The target was a HIT family protein from Candidatus Saccharibacteria bacterium oral taxon 488.

Target sequence: MAVLDKNQCYLGKSFITLRQHKETLSDLDEVDWAELYQVIRQLEQAVKEAFGADVCNWECLMNNAVKAGQPTHVHWHLYPRYLGGATFAGEEFPDPKWPRHLEDAVHMVGDEIFREIMQALRSRLAGD

Starting binder, a nanobody numbered sequentially along its chain: QVQLVESGGGLVQPRGSLRLSCAASGFALSDYYASWYRQAPGKEREMVSTIEYFGDYTNYSDSVKGRFTISRDNAKNTVYLHMNSLKPEDTAVYYCNAANPDSLPWGQGTQVTVSS

Predicted structure:
Amino acid sequence: MAVLDKNQCYLGKSFITLRQHKETLSDLDEVDWAELYQVIRQLEQAVKEAFGADVCNWECLMNNAVKAGQPTHVHWHLYPRYLGGATFAGEEFPDPKWPRHLEDAVHMVGDEIFREIMQALRSRLAGD
Amino acid sequence: QVQLVESGGGLVQPRGSLRLSCAASGFALSDYYASWYRQAPGKEREMVSTIEYFGDYTNYSDSVKGRFTISRDNAKNTVYLHMNSLKPEDTAVYYCNAANPDSLPWGQGTQVTVSS
Repeated sequence: MAVLDKNQCYLGKSFITLRQHKETLSDLDEVDWAELYQVIRQLEQAVKEAFGADVCNWECLMNNAVKAGQPTHVHWHLYPRYLGGATFAGEEFPDPKWPRHLEDAVHMVGDEIFREIMQALRSRLAGD
Repeated sequence: QVQLVESGGGLVQPRGSLRLSCAASGFALSDYYASWYRQAPGKEREMVSTIEYFGDYTNYSDSVKGRFTISRDNAKNTVYLHMNSLKPEDTAVYYCNAANPDSLPWGQGTQVTVSS
């Protein structure tokens, strides 16, 4: 399942969760990896087509669950990257530190723009 | 204190209905993507349904599609799972989850038992 991140410091910033709860990457079975493969393919194509993403960076971070005293849950973050920034729905999404990651950056959009970003991605993920 | 509390489980006959509730405290649930998971004995915890921040988009596992409905009431800081046409294979502990992007702590869950 692909989920749009509330923080749009990169336009289309998202995360992926799987149908099965797994605590570590080594616990994933072939069904889990096949699901991840399909979602990654669809989501990368979606951000490229909808927003003009030049490249996609990914990371799998689970350290915050440990801090909260809970079992980890495998998920992946997607960071679409833009060589000149992006514009969508009249709002600008700069990528000013290319090629470096924006540490601690926050870009919250209004609900209307967030819904437009979500619709643009979901219309391409549903595979009508 | 950040907490999710599931309720509304119980024993039900086949083809019966239940409504599960997930009450959030210590944070605004409207900032979170919400999900229901379930875990049957000896099985892994699996996602049943998801709902995005506004309730505009939902997803369902194939096993529950057309029978279950997820909803959210952000004003009441609560997520619901309306379960219709219940089957013995729906017997599980049901957990709600909230994420943005990191998941919040799991609660105790609520037991649903569909008699066979």

All structures and effects of sequence changes here were computed, not measured.

The first mutant, Y33→N in the binder's CDR1, showed poorer predicted binding than the starting design, the initial reference. Tyrosine had rested against V3 on a target strand, and asparagine kept that contact, while binder W106 picked up target H21 and P71. A small polar amide offers valine less nonpolar surface than a ring does, but the contacts gave no clear reason for the decline.

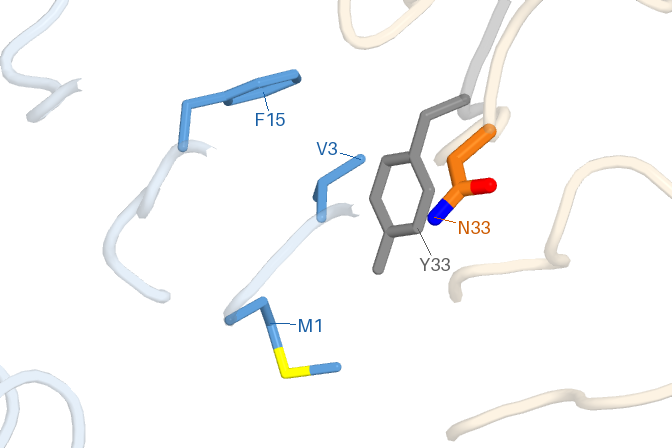
Y33→N near target M1, V3 and F15, with the old side chain in gray, the new one in orange and the target's residues in blue. These views use one predicted model apiece and draw its polar contacts as dashes; the text counts only contacts that most of the models share.

The Y33→W/D56→E form was predicted to grip the target about as tightly as the reference. The larger tryptophan reached target M1 as well as V3. In CDR2, glutamate preserved aspartate's salt bridge to target R115 and also lay against that residue. Both swaps conserved the original chemistry, which may explain the tolerance, and neither was kept.

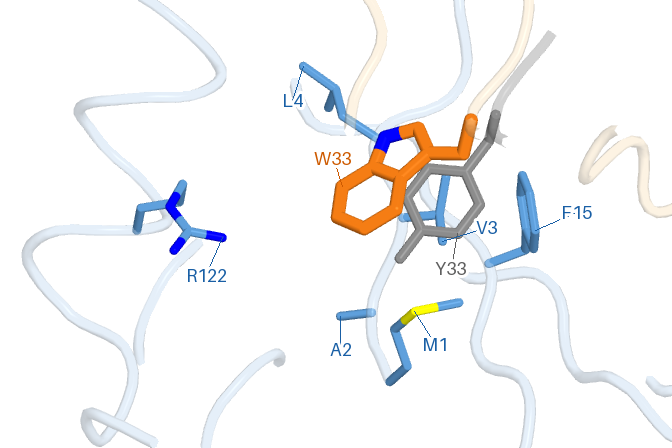
Y33→W with target M1, V3, L4 and F15.

After F54→L in CDR2, the binder was expected to bind less readily. Phenylalanine had nestled against D111, F114, R115 and M118 on a target helix. Leucine held on to D111 and R115 but lost the hydrophobic F114 and M118. A new salt bridge from binder D31 to target K6 did not rescue it, suggesting that this patch needed the reach of a broad ring.

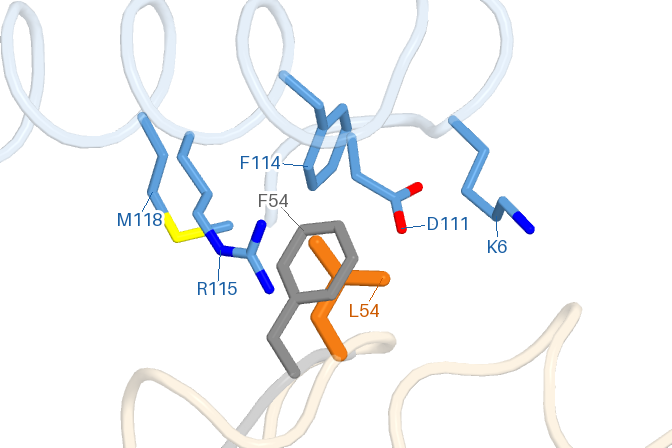
F54→L beside target D111, F114, R115 and M118.

Carrying F54→R instead, the binder was also impaired in predicted binding. Arginine still touched target D111, but it gave up F114 and M118 and brought its positive charge close to the target's own R115. Lost hydrophobic contact and charge repulsion probably both contributed, and F54 stayed.

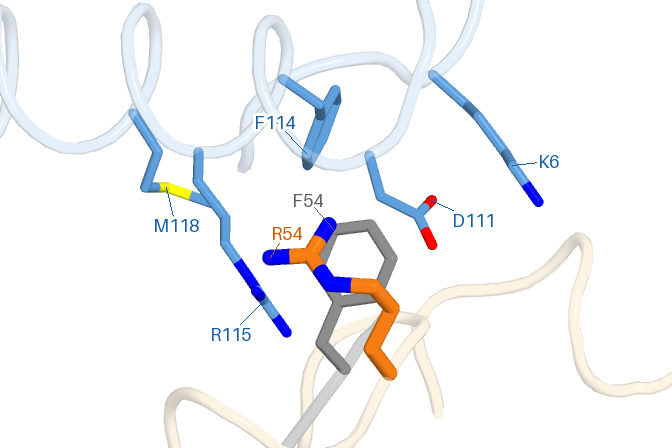
F54→R facing target D111, F114, R115 and M118.

With L104→M in CDR3, the modelled complex seemed more tightly bound. Leucine had made no lasting contact with the target, whereas methionine settled against F15, H73 and H75. Its flexible, unbranched chain and polarizable sulfur suit aromatic rings, a plausible source of the gain. Nearby, binder P101 traded target H77 for D5, and binder D102 formed a backbone hydrogen bond with target N64. This mutant became the reference.

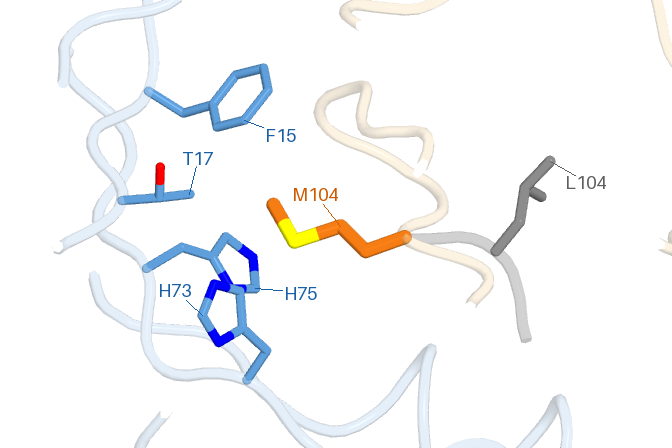
L104→M among target F15, T17, H73 and H75.

Y33→N, tried on this new background, was predicted to make a far worse binder. Here tyrosine covered both M1 and V3 of the target, while asparagine only grazed V3. In CDR3, P101 gained a backbone hydrogen bond with target H75 but left D5, and D102 lost its backbone bond with N64. The damage may therefore have extended beyond the swapped residue.

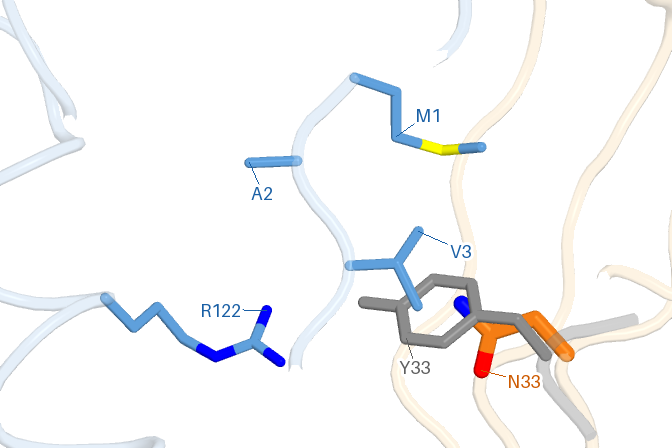
Y33→N alongside target M1, A2 and V3.

The P101→K/M104→S variant, with both swaps in CDR3, showed weaker predicted binding. Proline had leaned on target D5 and F15, and lysine kept D5 but exchanged F15 for N7. The short, polar serine lost methionine's hold on F15, H73 and H75. Both positions thus let go of F15, a likely cost, although the blame could not be divided between the swaps.

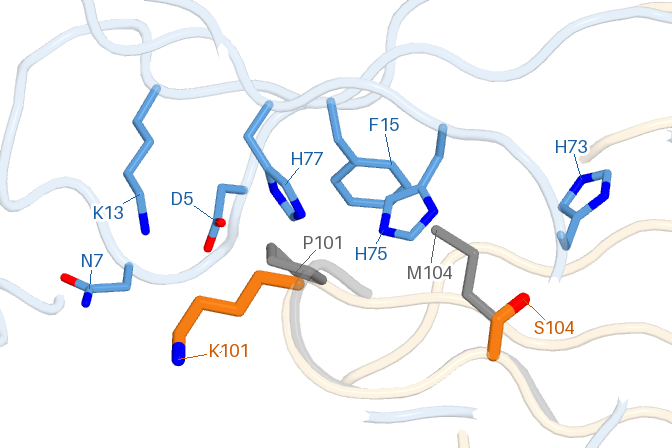
P101→K/M104→S with target D5, N7, F15, H73 and H75.

The N100→S form, also altered in CDR3, gripped the target about as tightly in the prediction. Asparagine had only brushed target F15, and serine did the same. Exchanging small polar residues at so marginal a contact apparently mattered little, and the reference stood.

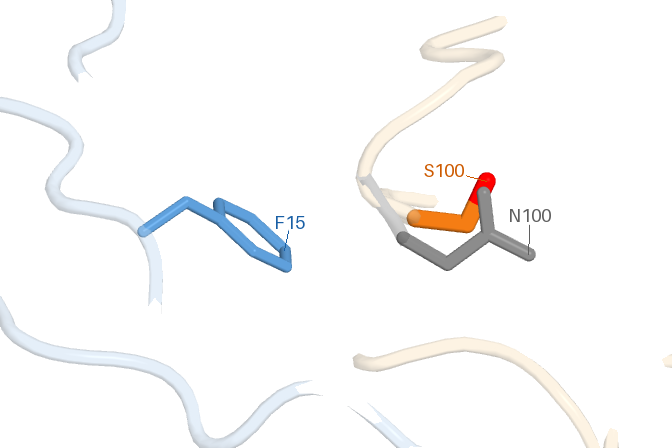
N100→S next to target F15.

Given F54→Y, the binder was expected to bind much as before. Tyrosine kept phenylalanine's contacts with target D111, F114 and R115, touched M118 and added a hydrogen bond to D111. That bond brought no clear benefit, perhaps because polar groups must shed water to pair up. The swap was not kept, but set beside leucine and arginine it suggested that the aromatic ring was what counted.

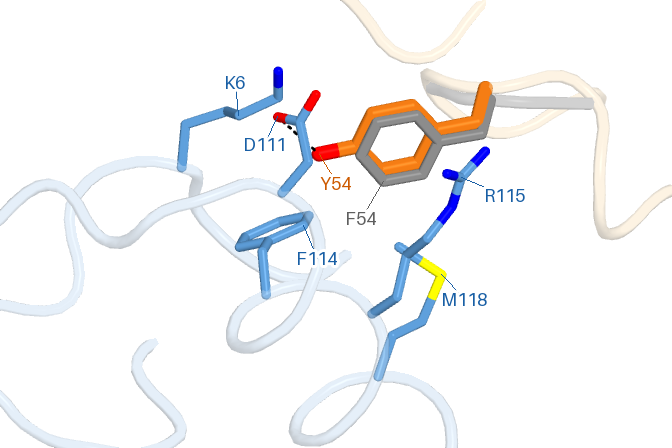
F54→Y against target D111, F114, R115 and M118.

Carrying Y33→V, the binder was essentially unchanged in predicted binding. Valine lost target M1 but kept a hydrophobic contact with V3, which binder Y53 now touched too. Position 33 evidently could do without a large ring, though the reference retained its tyrosine.

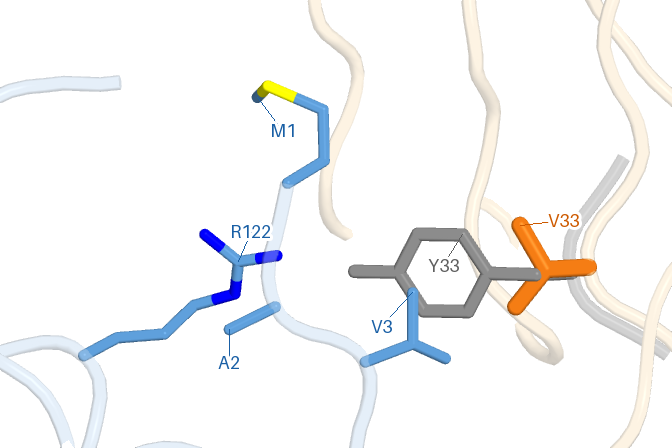
Y33→V near target M1, A2 and V3.

With T50→S/P101→A, the complex seemed more tightly bound in the model. In CDR2, serine sat against target M1 just as threonine had. In CDR3, alanine replaced proline's firmer contact with target D5 and F15 with light touches on D5, K13, F15 and H77. In the framework, binder Y37 met target H21 and binder M47 regained M1. Smaller side chains or a freer loop may have helped the binder settle, but neither swap was tested alone. Both entered the reference.

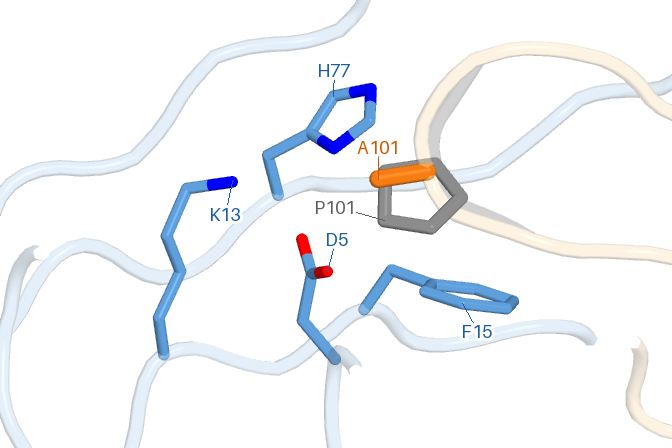
P101→A with target D5, K13, F15 and H77.

N59→G in CDR2 was, by prediction, probably a neutral change. Asparagine had only skimmed target M1, and glycine, with no side chain, made no persistent contact. There seemed to be little to lose here, and the swap was left behind.

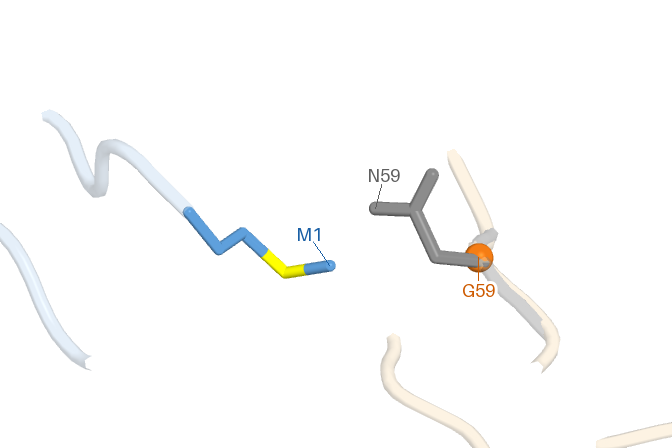
N59→G close to target M1.

The Y33→N variant, now built on the reference containing S50, A101 and M104, showed better predicted binding and was carried forward. Asparagine gave up tyrosine's contact with target M1 but stayed against V3, and no other contacts changed. That did not explain why a swap that had twice hurt now helped. The changes at 50 and 101 may have altered how this position fitted, so a swap's effect on one background was a poor guide to the next.

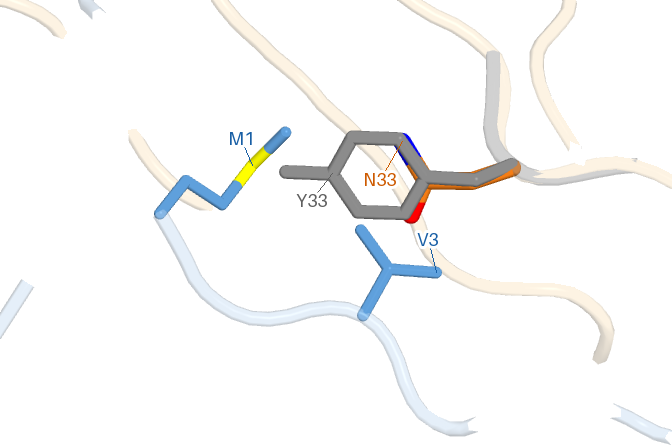
Y33→N beside target M1 and V3.

The M104→L form, restoring the original CDR3 residue, was predicted to grip the target less tightly. Leucine touched target H73 and H75 this time but fell short of F15. Because this swap came alone, it strengthened the inference that methionine's longer reach mattered, and M104 stayed.

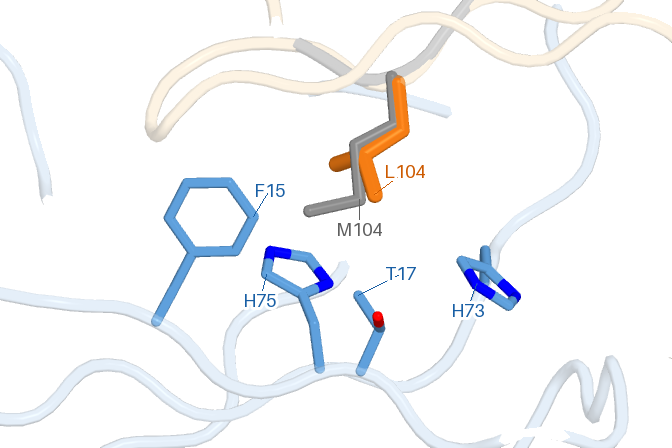
M104→L amid target F15, T17, H73 and H75.

After S50→A in CDR2, the binder was expected to bind about as readily as the reference. Alanine rested on target M1 as serine had, so the hydroxyl appeared dispensable beside this nonpolar residue. Serine was retained.

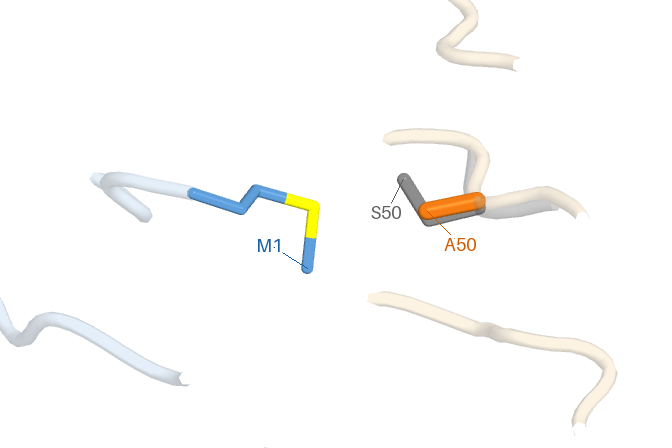
S50→A next to target M1.

The best design overall carried Y33→N/T50→S/P101→A/L104→M. It was predicted to bind far better than the starting nanobody, with a confidently modelled interface.

Final sequence: QVQLVESGGGLVQPRGSLRLSCAASGFALSDYNASWYRQAPGKEREMVSSIEYFGDYTNYSDSVKGRFTISRDNAKNTVYLHMNSLKPEDTAVYYCNAANADSMPWGQGTQVTVSS

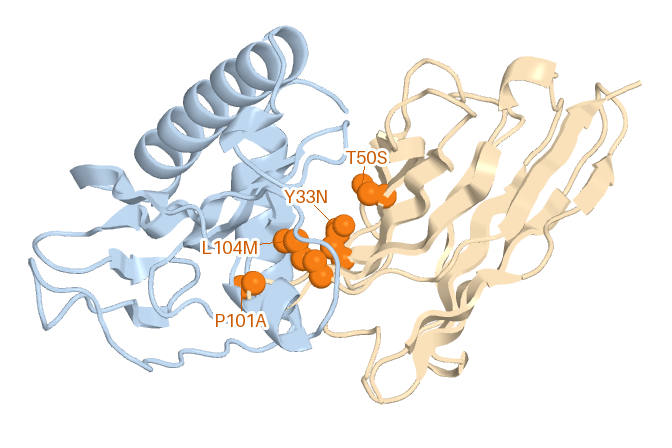
The final complex, with the target in pale blue, the binder in pale orange and the side chains that differ from the start as orange spheres.

Several supporting contacts in that model came from positions that were never varied. In the binder's framework, R45 and M47 made backbone hydrogen bonds with target H21 and R19, E46 formed a salt bridge with R19, and Y37 and W106 lay against H21 and H73. In CDR2, Y53 hydrogen-bonded to the backbone of target L4, and Y57 to Q119.

For this target, the predictions favored an aromatic ring at binder position 54, spread over the helix bearing F114 and M118, and methionine at 104, reaching F15, H73 and H75. An acidic residue at 56 was compatible with target R115 in either length. Small residues at 50 and 101 were favored as a pair, while 59 and 100 tolerated the trimming tried. Position 33 depended on its background, with asparagine preferred only once S50 and A101 were present. The choices to avoid were leucine or a positively charged arginine at 54, leucine at 104, and the combination of lysine at 101 with serine at 104.